The starting design is a 77-residue minibinder that lays two helices against its target, a POTRA domain-containing protein from Comamonadaceae.

Target sequence: MPKSCPEKKKYRVLLKRAALAIALIVGGWYFVTPTYDRSHYSPRRVYRLDYYEASWLQRLTHMDMRYPHVIRLYRVEPRTLLGTSDVVDLWINGQLYWYLNPPMNKVRVGRDVVFENIPPECADCPPLTDAEIMP

Starting binder sequence: DDLEEIVTKIKKIMLKAMASEIKRMKKDLKAVSKAYKENPNEYTKQRLEELKRFLKKAQRRFRYFQIFFYLFVVILQ

Backbone model:
Amino acid sequence: MPKSCPEKKKYRVLLKRAALAIALIVGGWYFVTPTYDRSHYSPRRVYRLDYYEASWLQRLTHMDMRYPHVIRLYRVEPRTLLGTSDVVDLWINGQLYWYLNPPMNKVRVGRDVVFENIPPECADCPPLTDAEIMP
Amino acid sequence: DDLEEIVTKIKKIMLKAMASEIKRMKKDLKAVSKAYKENPNEYTKQRLEELKRFLKKAQRRFRYFQIFFYLFVVILQ
């Protein structure tokens, strides 16, 4: 009865436990983590909207939505999170508006997402054109 | 053994749900494609490209999950 037989069995059990732990961590992370979709920069690139597909967990609680997403608004420099939307359906929330000309000072995505009190990108710049507001 | 059977059941449920999602997305893409053909404009074009992107990502996720579950079952044996 060589000592190598018991050690090989221990090694295989440890390997299986490690593989299972890794799989559970990866699976759990994927299940609860929203997936990056795309970004849109403001006309002067001071702000950025990041769109994330809802996680599997979020999808389960919003099964009435076709394309559930979460939208985050950032200031680019320094990188600062300015706001996060609820889970919204991009099927009905398709149009982005940069209403950054005073006094509006907001960013809108469709009907259901509004980020209020967003300062103009540049105090002494010309107003944004209609094409810049609605790209 | 019993763990492998449980994982296989979870695999079937998850992959079936993902396949159903892809089927719905294909119907949505068909509808948006028809809308673009009937009224070509920048909005309908952007919606079409958006749905194409969503479907491609969903199909990629489905493929990755199939591989993940296959390897997971192999490792447990």
């Amino acid at each position: 009865m060589p000592k190598s037989c018991p050690e090989k069995k221990k090694y295989r059990v440890l390997l299986k436990r490690a593989a299972l732990a890794i799989a559970l961590i990866v699976g759990g992370w994927y299940f609860v983590t929203p997936t990056y979709d795309r970004s849109h920069y403001s006309p002067r690139r001071v702000y950025r909207l990041d769109y994330y597909e809802a996680s599997w967990l979020q999808r389960l609680t919003h099964m009435d939505m076709r394309y559930p997403h979460v939208i985050r608004l950032y200031r680019v420099e320094p990188r600062t999170l300015l706001g996060t939307s609820d889970v919204v359906d991009l099927w009905i929330n398709g149009q982005l508006y940069w209403y950054l000309n005073p006094p509006m000072n907001k960013v809108r995505v469709g009907r259901d997402v509004v980020f209020e009190n967003i300062p103009p990108e540049c105090a002494d710049c010309p107003p944004l054109t209609d094409a810049e507001i609605m790209p | 053994d019993d763990l492998e059977e449980i994982v296989t059941k979870i695999k079937k449920i998850m992959l079936k749900a993902m396949a159903s999602e892809i089927k719905r997305m294909k119907k949505d893409l068909k509808a948006v494609s028809k809308a673009y053909k009937e009224n070509p404009n920048e909005y309908t074009k952007q919606r079409l490209e958006e749905l194409k992107r969503f479907l491609k990502k969903a199909q990629r996720r489905f493929r990755y999950f199939q591989i993940f579950f296959y390897l997971f079952v192999v490792i447990l044996q």

The binder's first helix meets target Trp56, Arg59, Arg66, Tyr67 and Trp91. Its second runs from target Trp91, past the charged Asp37 and Arg38, to a largely hydrophobic target helix bearing Leu20, Ala23 and Tyr30. All structures and outcomes here are computed predictions, plausible but untested by experiment.

Each variant is made from the template, the best design so far. Substituted residues always belong to the binder, and their contact partners to the target.

## Variant 1

Problem: Met25 rests on target Tyr67, Leu51 on Tyr67 and Trp91, and Ile75 on Ala19. What does M25W/L51Y/I75W do?

Solution: The modelled interface is about as good as before, so the template stays. In a different pose, Trp25 and Tyr51 meet Trp91, while Trp75 lies against Leu20 and Leu24 and hydrogen-bonds to the Arg17 backbone. The added bulk seems merely to trade contacts.

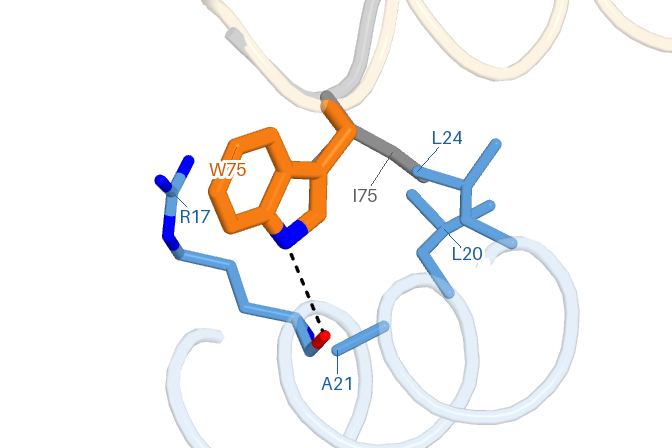
I75W near target Arg17, Leu20 and Leu24 (blue), with the old side chain gray, the new one orange and the old binder laid onto the new pose. Each close-up shows one of several predicted models, with close polar atoms joined by dashes; the text follows the consensus of the predictions, so the two can differ.

## Variant 2

Problem: Glu50 forms a salt bridge with target Arg38, Leu51 touches Tyr67 and Trp91, and Phe54 touches Tyr67 and His69. How does E50G/L51E/F54L fare?

Solution: The predicted effect is negative, and no reliable pose emerges. Glycine may loosen the helix, and a charge at position 51 probably suits its aromatic neighbours poorly.

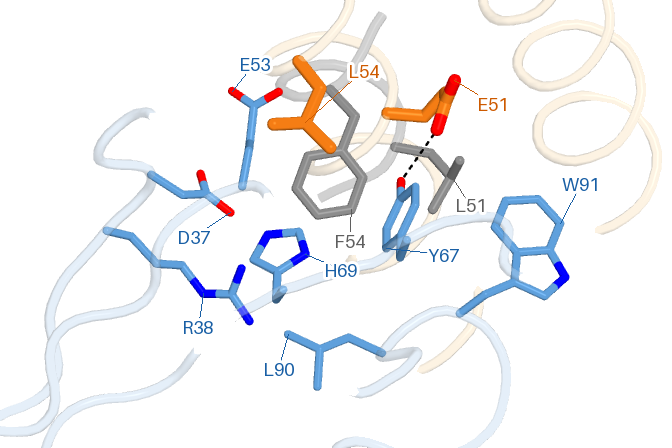
F54L and L51E with target Tyr67, His69 and Trp91.

## Variant 3

Problem: Phe54 leans on target Tyr67 and His69, and Ile75 on Ala19. What follows from F54G/I75D?

Solution: The modelled interface deteriorates sharply, leaving the binder's placement uncertain. Removing a ring and charging a nonpolar site plausibly disrupts two separate hydrophobic patches.

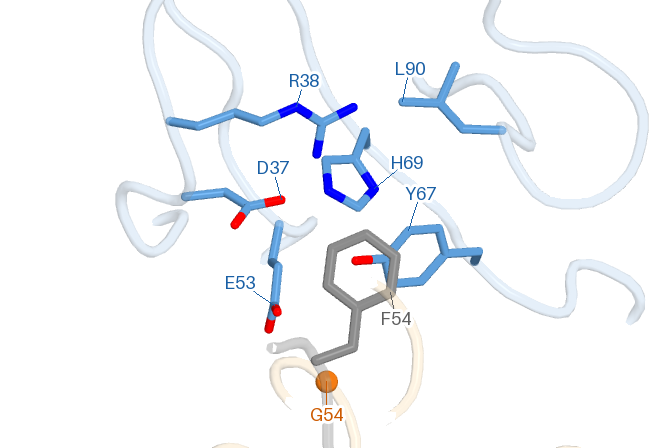
F54G with target Glu53, Tyr67 and His69.

## Variant 4

Problem: Arg24 lies against target Arg66 and hydrogen-bonds to its backbone, despite their like charges. The Gln77 backbone bonds to Lys16. What does R24D/Q77E change?

Solution: The modelled interaction gets weaker, with no dependable pose. Aspartate offers a complementary charge, but may be too short to replace arginine's packing and cannot donate its hydrogen bond.

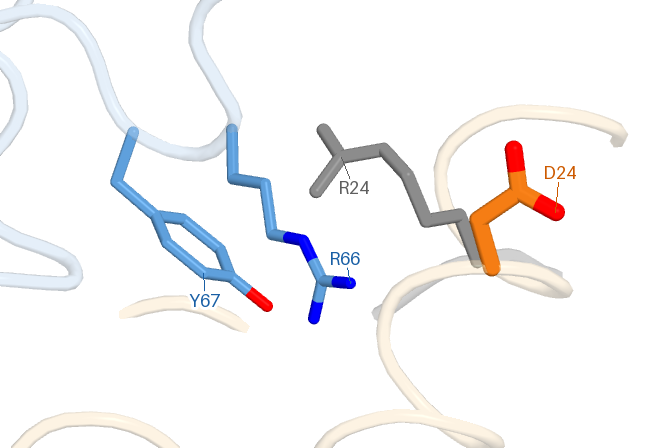
R24D beside target Arg66 and Tyr67.

## Variant 5

Problem: Arg53 pairs with target Asp37 and touches Arg38. Arg61 pairs with Glu53 and, like Phe65, contacts Tyr30. What is the effect of R53Q/R61H/F65L?

Solution: The modelled interface deteriorates, and the binder cannot be placed confidently. Losing two salt bridges along with an aromatic contact may be too much, though the individual costs are unknown.

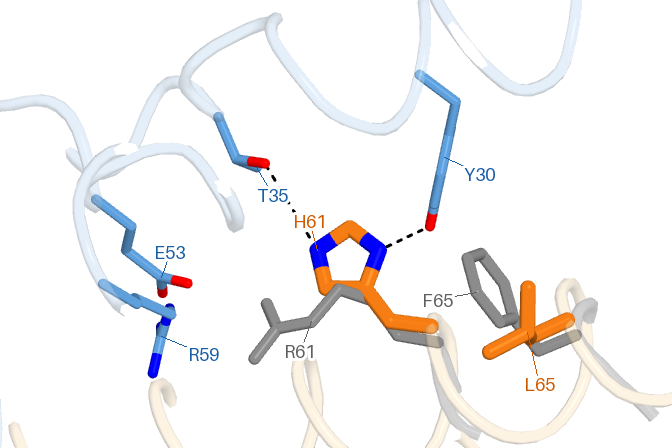
R61H and F65L near target Tyr30, Glu53 and Arg59.

## Variant 6

Problem: Asp28 forms a salt bridge with target Arg66, hydrogen-bonds to Tyr67 and touches Trp91. Lys57 engages both the charge and backbone of Asp37. How does D28A/K57R compare?

Solution: The effect is predicted to be negative, and the pose is unresolved. Since arginine preserves the charge at 57, the likelier cause is that alanine cannot sustain Asp28's polar network.

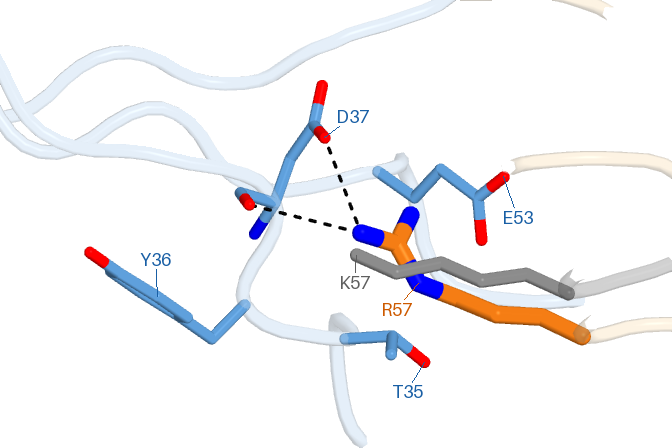
K57R with target Thr35, Asp37 and Glu53.

## Variant 7

Problem: Glu50 and Arg53 form salt bridges with target Arg38 and Asp37 respectively, and Phe54 meets Tyr67 and His69. What does E50Q/R53Q/F54L do?

Solution: The predicted effect is roughly neutral. Gln50 rests on Arg38, Gln53 has no lasting contact, and Leu54 keeps both partners while adding target Glu53. These salt bridges appear dispensable, and leucine seems an adequate hydrophobic stand-in here.

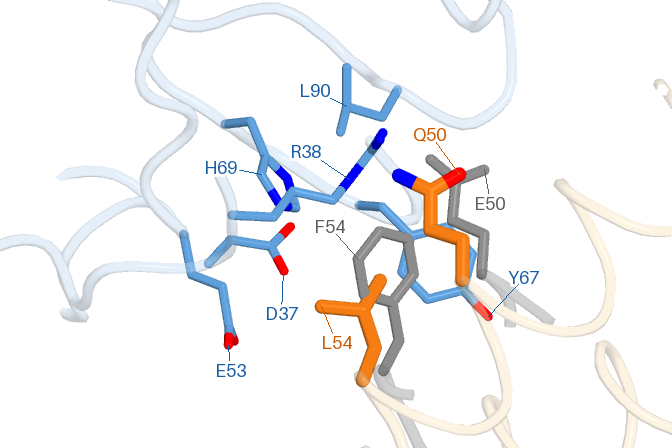
F54L and E50Q near target Arg38, Tyr67 and His69.

## Variant 8

Problem: Arg53 pairs with target Asp37, and Arg61 pairs with Glu53 while touching Tyr30. Each sits near a target arginine. What comes of R53M/R61K?

Solution: The modelled interaction holds about level. Met53 lies against Arg38, and Lys61 retains the salt bridge but leaves Tyr30. Reduced repulsion from Arg38 may offset the lost contacts.

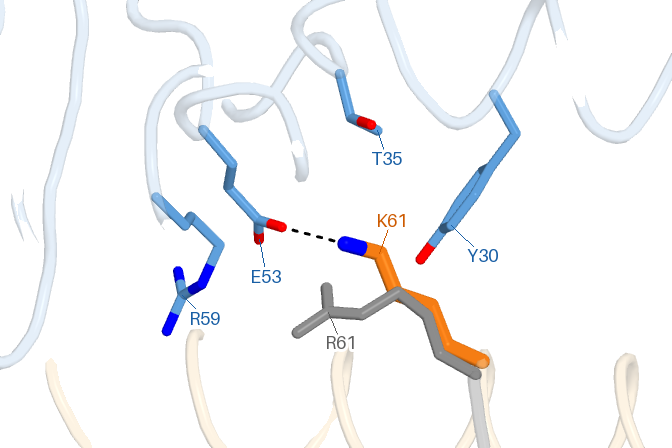
R61K among target Tyr30, Glu53 and Arg59.

## Variant 9

Problem: Leu51 sits against target Tyr67 and Trp91, and Arg53 against Asp37 and Arg38. How does L51F/R53L fare?

Solution: The modelled interface neither improves nor deteriorates appreciably, so the starting design remains the template. Phe51 keeps both aromatic partners, and Leu53 disengages. As the pose shifts, binder Lys57 gains a salt bridge with target Glu53 while binder Arg24 loses its hold on Arg66, changes that may cancel.

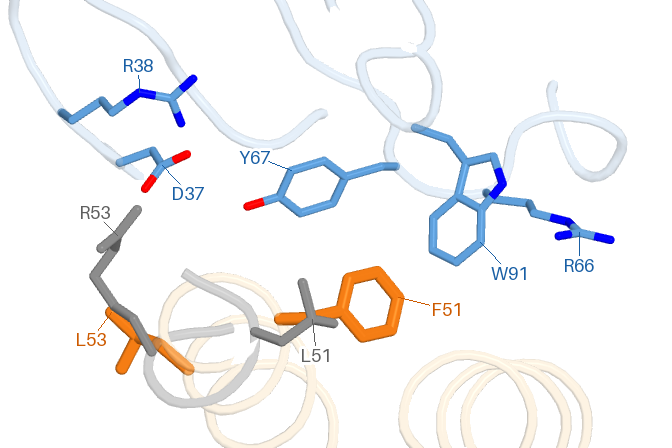
L51F and R53L with target Asp37, Arg38, Tyr67 and Trp91.

## Variant 10

Problem: Glu50 pairs with target Arg38, Arg61 contacts Tyr30 and Glu53 close to Arg59, and Phe72 covers Leu20 and Ala23. What does E50N/R61H/F72W bring?

Solution: The modelled interface improves, and this variant becomes the template. His61 hydrogen-bonds to Tyr30, Asn50 only grazes Arg38, and Trp72 keeps the same partners. Binder Lys57 moves from Asp37 to Thr35 and Glu53. Less positive charge near Arg59 may help, although no substitution is isolated.

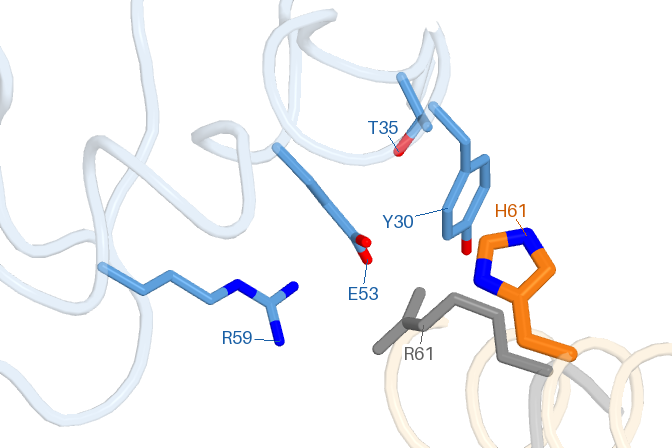
R61H among target Tyr30, Thr35, Glu53 and Arg59.

## Variant 11

Problem: Neither Asp1 nor Ala58 touches the target consistently. What happens with D1S/A58S?

Solution: The modelled interaction gets much stronger, and both substitutions carry forward. Ser1 remains unengaged, but Ser58 nestles against target Trp56 and hydrogen-bonds to Arg59. The pose shifts, bringing binder Met14 onto Phe31. A small hydroxyl-bearing side chain at 58 probably explains the gain, though Ser1 could contribute indirectly.

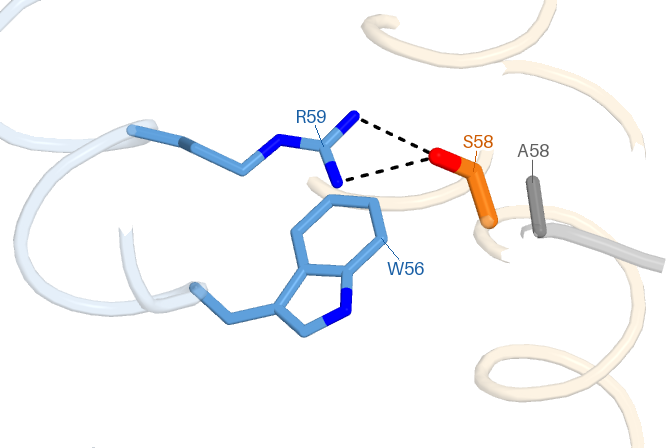
A58S beside target Trp56 and Arg59.

## Variant 12

Problem: Asn50 now rests on target Tyr67, while Tyr43 and Gln77 just brush Ile92 and Lys16 respectively. What does Y43K/N50Q/Q77T do?

Solution: The predicted effect is negligible, and the template stands. Gln50 skims Arg38 and Tyr67, and the other two find no regular partner. These positions look peripheral.

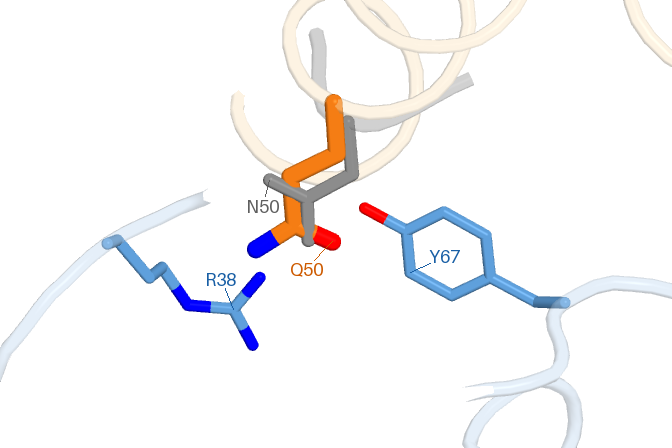
N50Q near target Arg38 and Tyr67.

## Variant 13

Problem: Lys57 now bridges target Asp37 and Glu53 and hydrogen-bonds to the Tyr36 backbone. Tyr64 has no stable contact. How does K57R/Y64F compare?

Solution: The predicted effect is positive, giving a new template. Arg57 keeps both salt bridges and lies against Asp37, while Phe64 settles on Tyr30. Dropping the hydroxyl may suit that hydrophobic helix, and arginine's broad charged group may span two acids well. This also points to D28A as the liability in variant 6, albeit on another template.

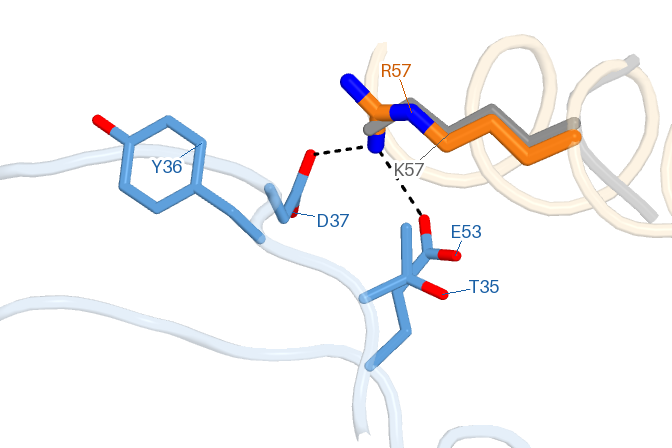
K57R with target Tyr36, Asp37 and Glu53.

## Variant 14

Problem: Phe54 now contacts target Glu53, Arg59, Tyr67 and Pro68. Ile75 touches Lys16 and bonds to it through its own backbone. What follows from F54M/I75V?

Solution: The modelled interaction gets weaker, so neither is kept. Met54 reaches only Glu53 and Tyr67, and Val75 loses steady contact. Flexible methionine probably fills this site less well than a ring, and valine may be too short.

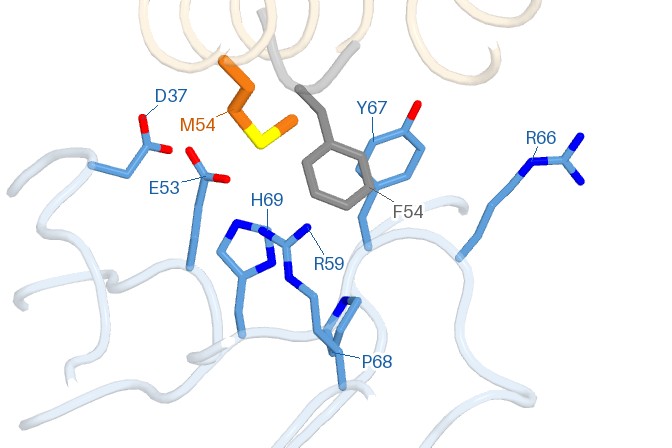
F54M among target Glu53, Arg59, Tyr67 and Pro68.

## Variant 15

Problem: Glu21 lies against target Trp56 and Met63, Trp72 covers Leu20 and Leu24, and Leu71 has no regular partner. What is the effect of E21L/L71F/W72I?

Solution: The modelled interface improves, and all three enter the template. Leu21 meets Arg59 and Met63, Phe71 reaches Ala23, and Ile72 retains Leu20. Binder Arg24 switches its hydrogen bonding from the backbone of Arg66 to those of Met63 and Met65. Glu21 had no salt bridge in the template, so leucine plausibly fits better, while Phe71 may extend the hydrophobic face.

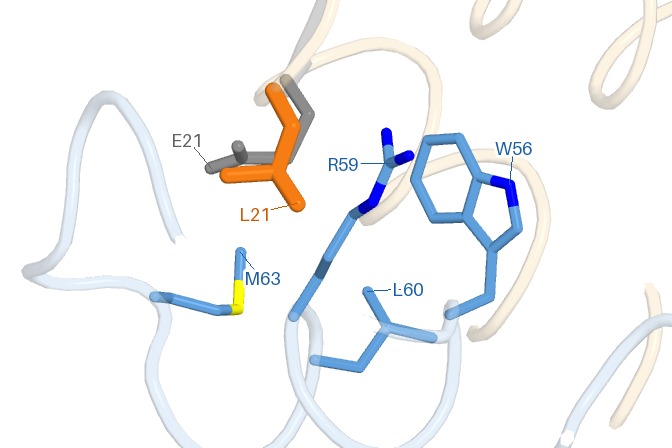
E21L near target Trp56, Arg59 and Met63.

## Variant 16

Problem: Ser58 touches target Trp56 and hydrogen-bonds to Arg59, and Phe65 sits against Tyr30 and Phe31. What does S58A/F65I do?

Solution: The modelled interface deteriorates greatly, and the template is retained. Neither new residue holds a contact, and the shifted pose takes binder Leu21 off Arg59 and Met63. The lost hydroxyl and lost aromatic packing may both matter.

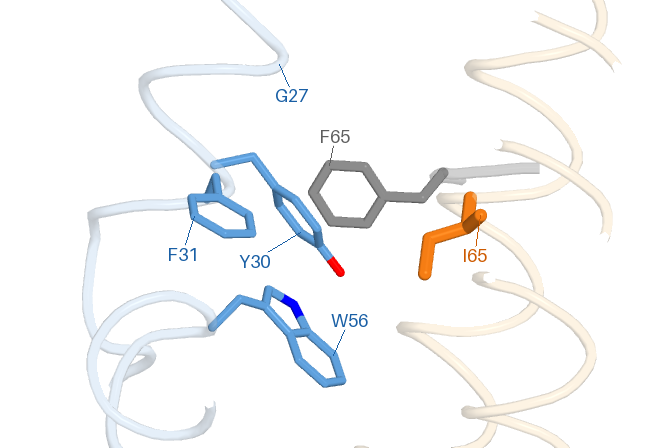
F65I with target Tyr30, Phe31 and Trp56.

## What this target wants

The best design is variant 15, whose modelled interface is confidently placed and far better than the start's. It carries D1S/E21L/E50N/K57R/A58S/R61H/Y64F/L71F/F72I.

Final binder sequence: SDLEEIVTKIKKIMLKAMASLIKRMKKDLKAVSKAYKENPNEYTKQRLENLKRFLKRSQRHFRFFQIFFYFIVVILQ

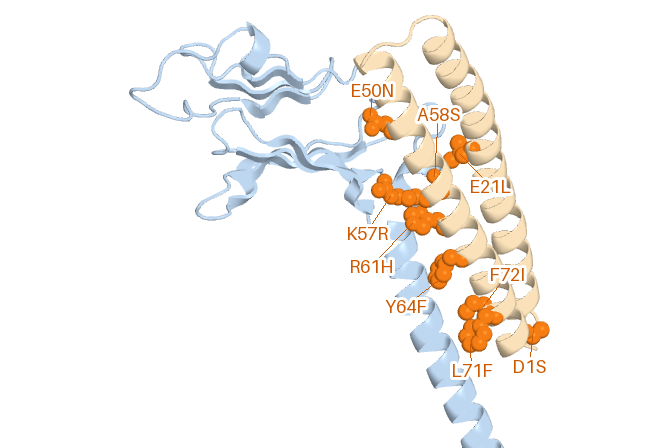
The whole final complex, with the target pale blue, the binder pale orange and side chains that differ from the start as orange spheres.

The predictions favor a broad hydrophobic face along the target helix from Ala19 to Phe31, supplied by binder Phe64, Phe65, Phe68, Phe71, Ile72 and Ile75. Centrally, they favor a small polar Ser58 and a His61 near target Trp56, a nonpolar Leu21 against Met63, and a positive residue at 57 between target Asp37 and Glu53. Around target Arg66, Tyr67 and Trp91, they favor keeping binder Arg24 and Asp28 for polar bonds, with bulky hydrophobic side chains at 51 and 54.

Binder positions 50 and 53 tolerate several replacements. Because substitutions came in groups, individual roles remain inferences, but the predictions argue against glycine in the second helix, acids at 24, 51 or 75, methionine at 54, alanine at 28 or 58, and smaller aliphatic residues at 65.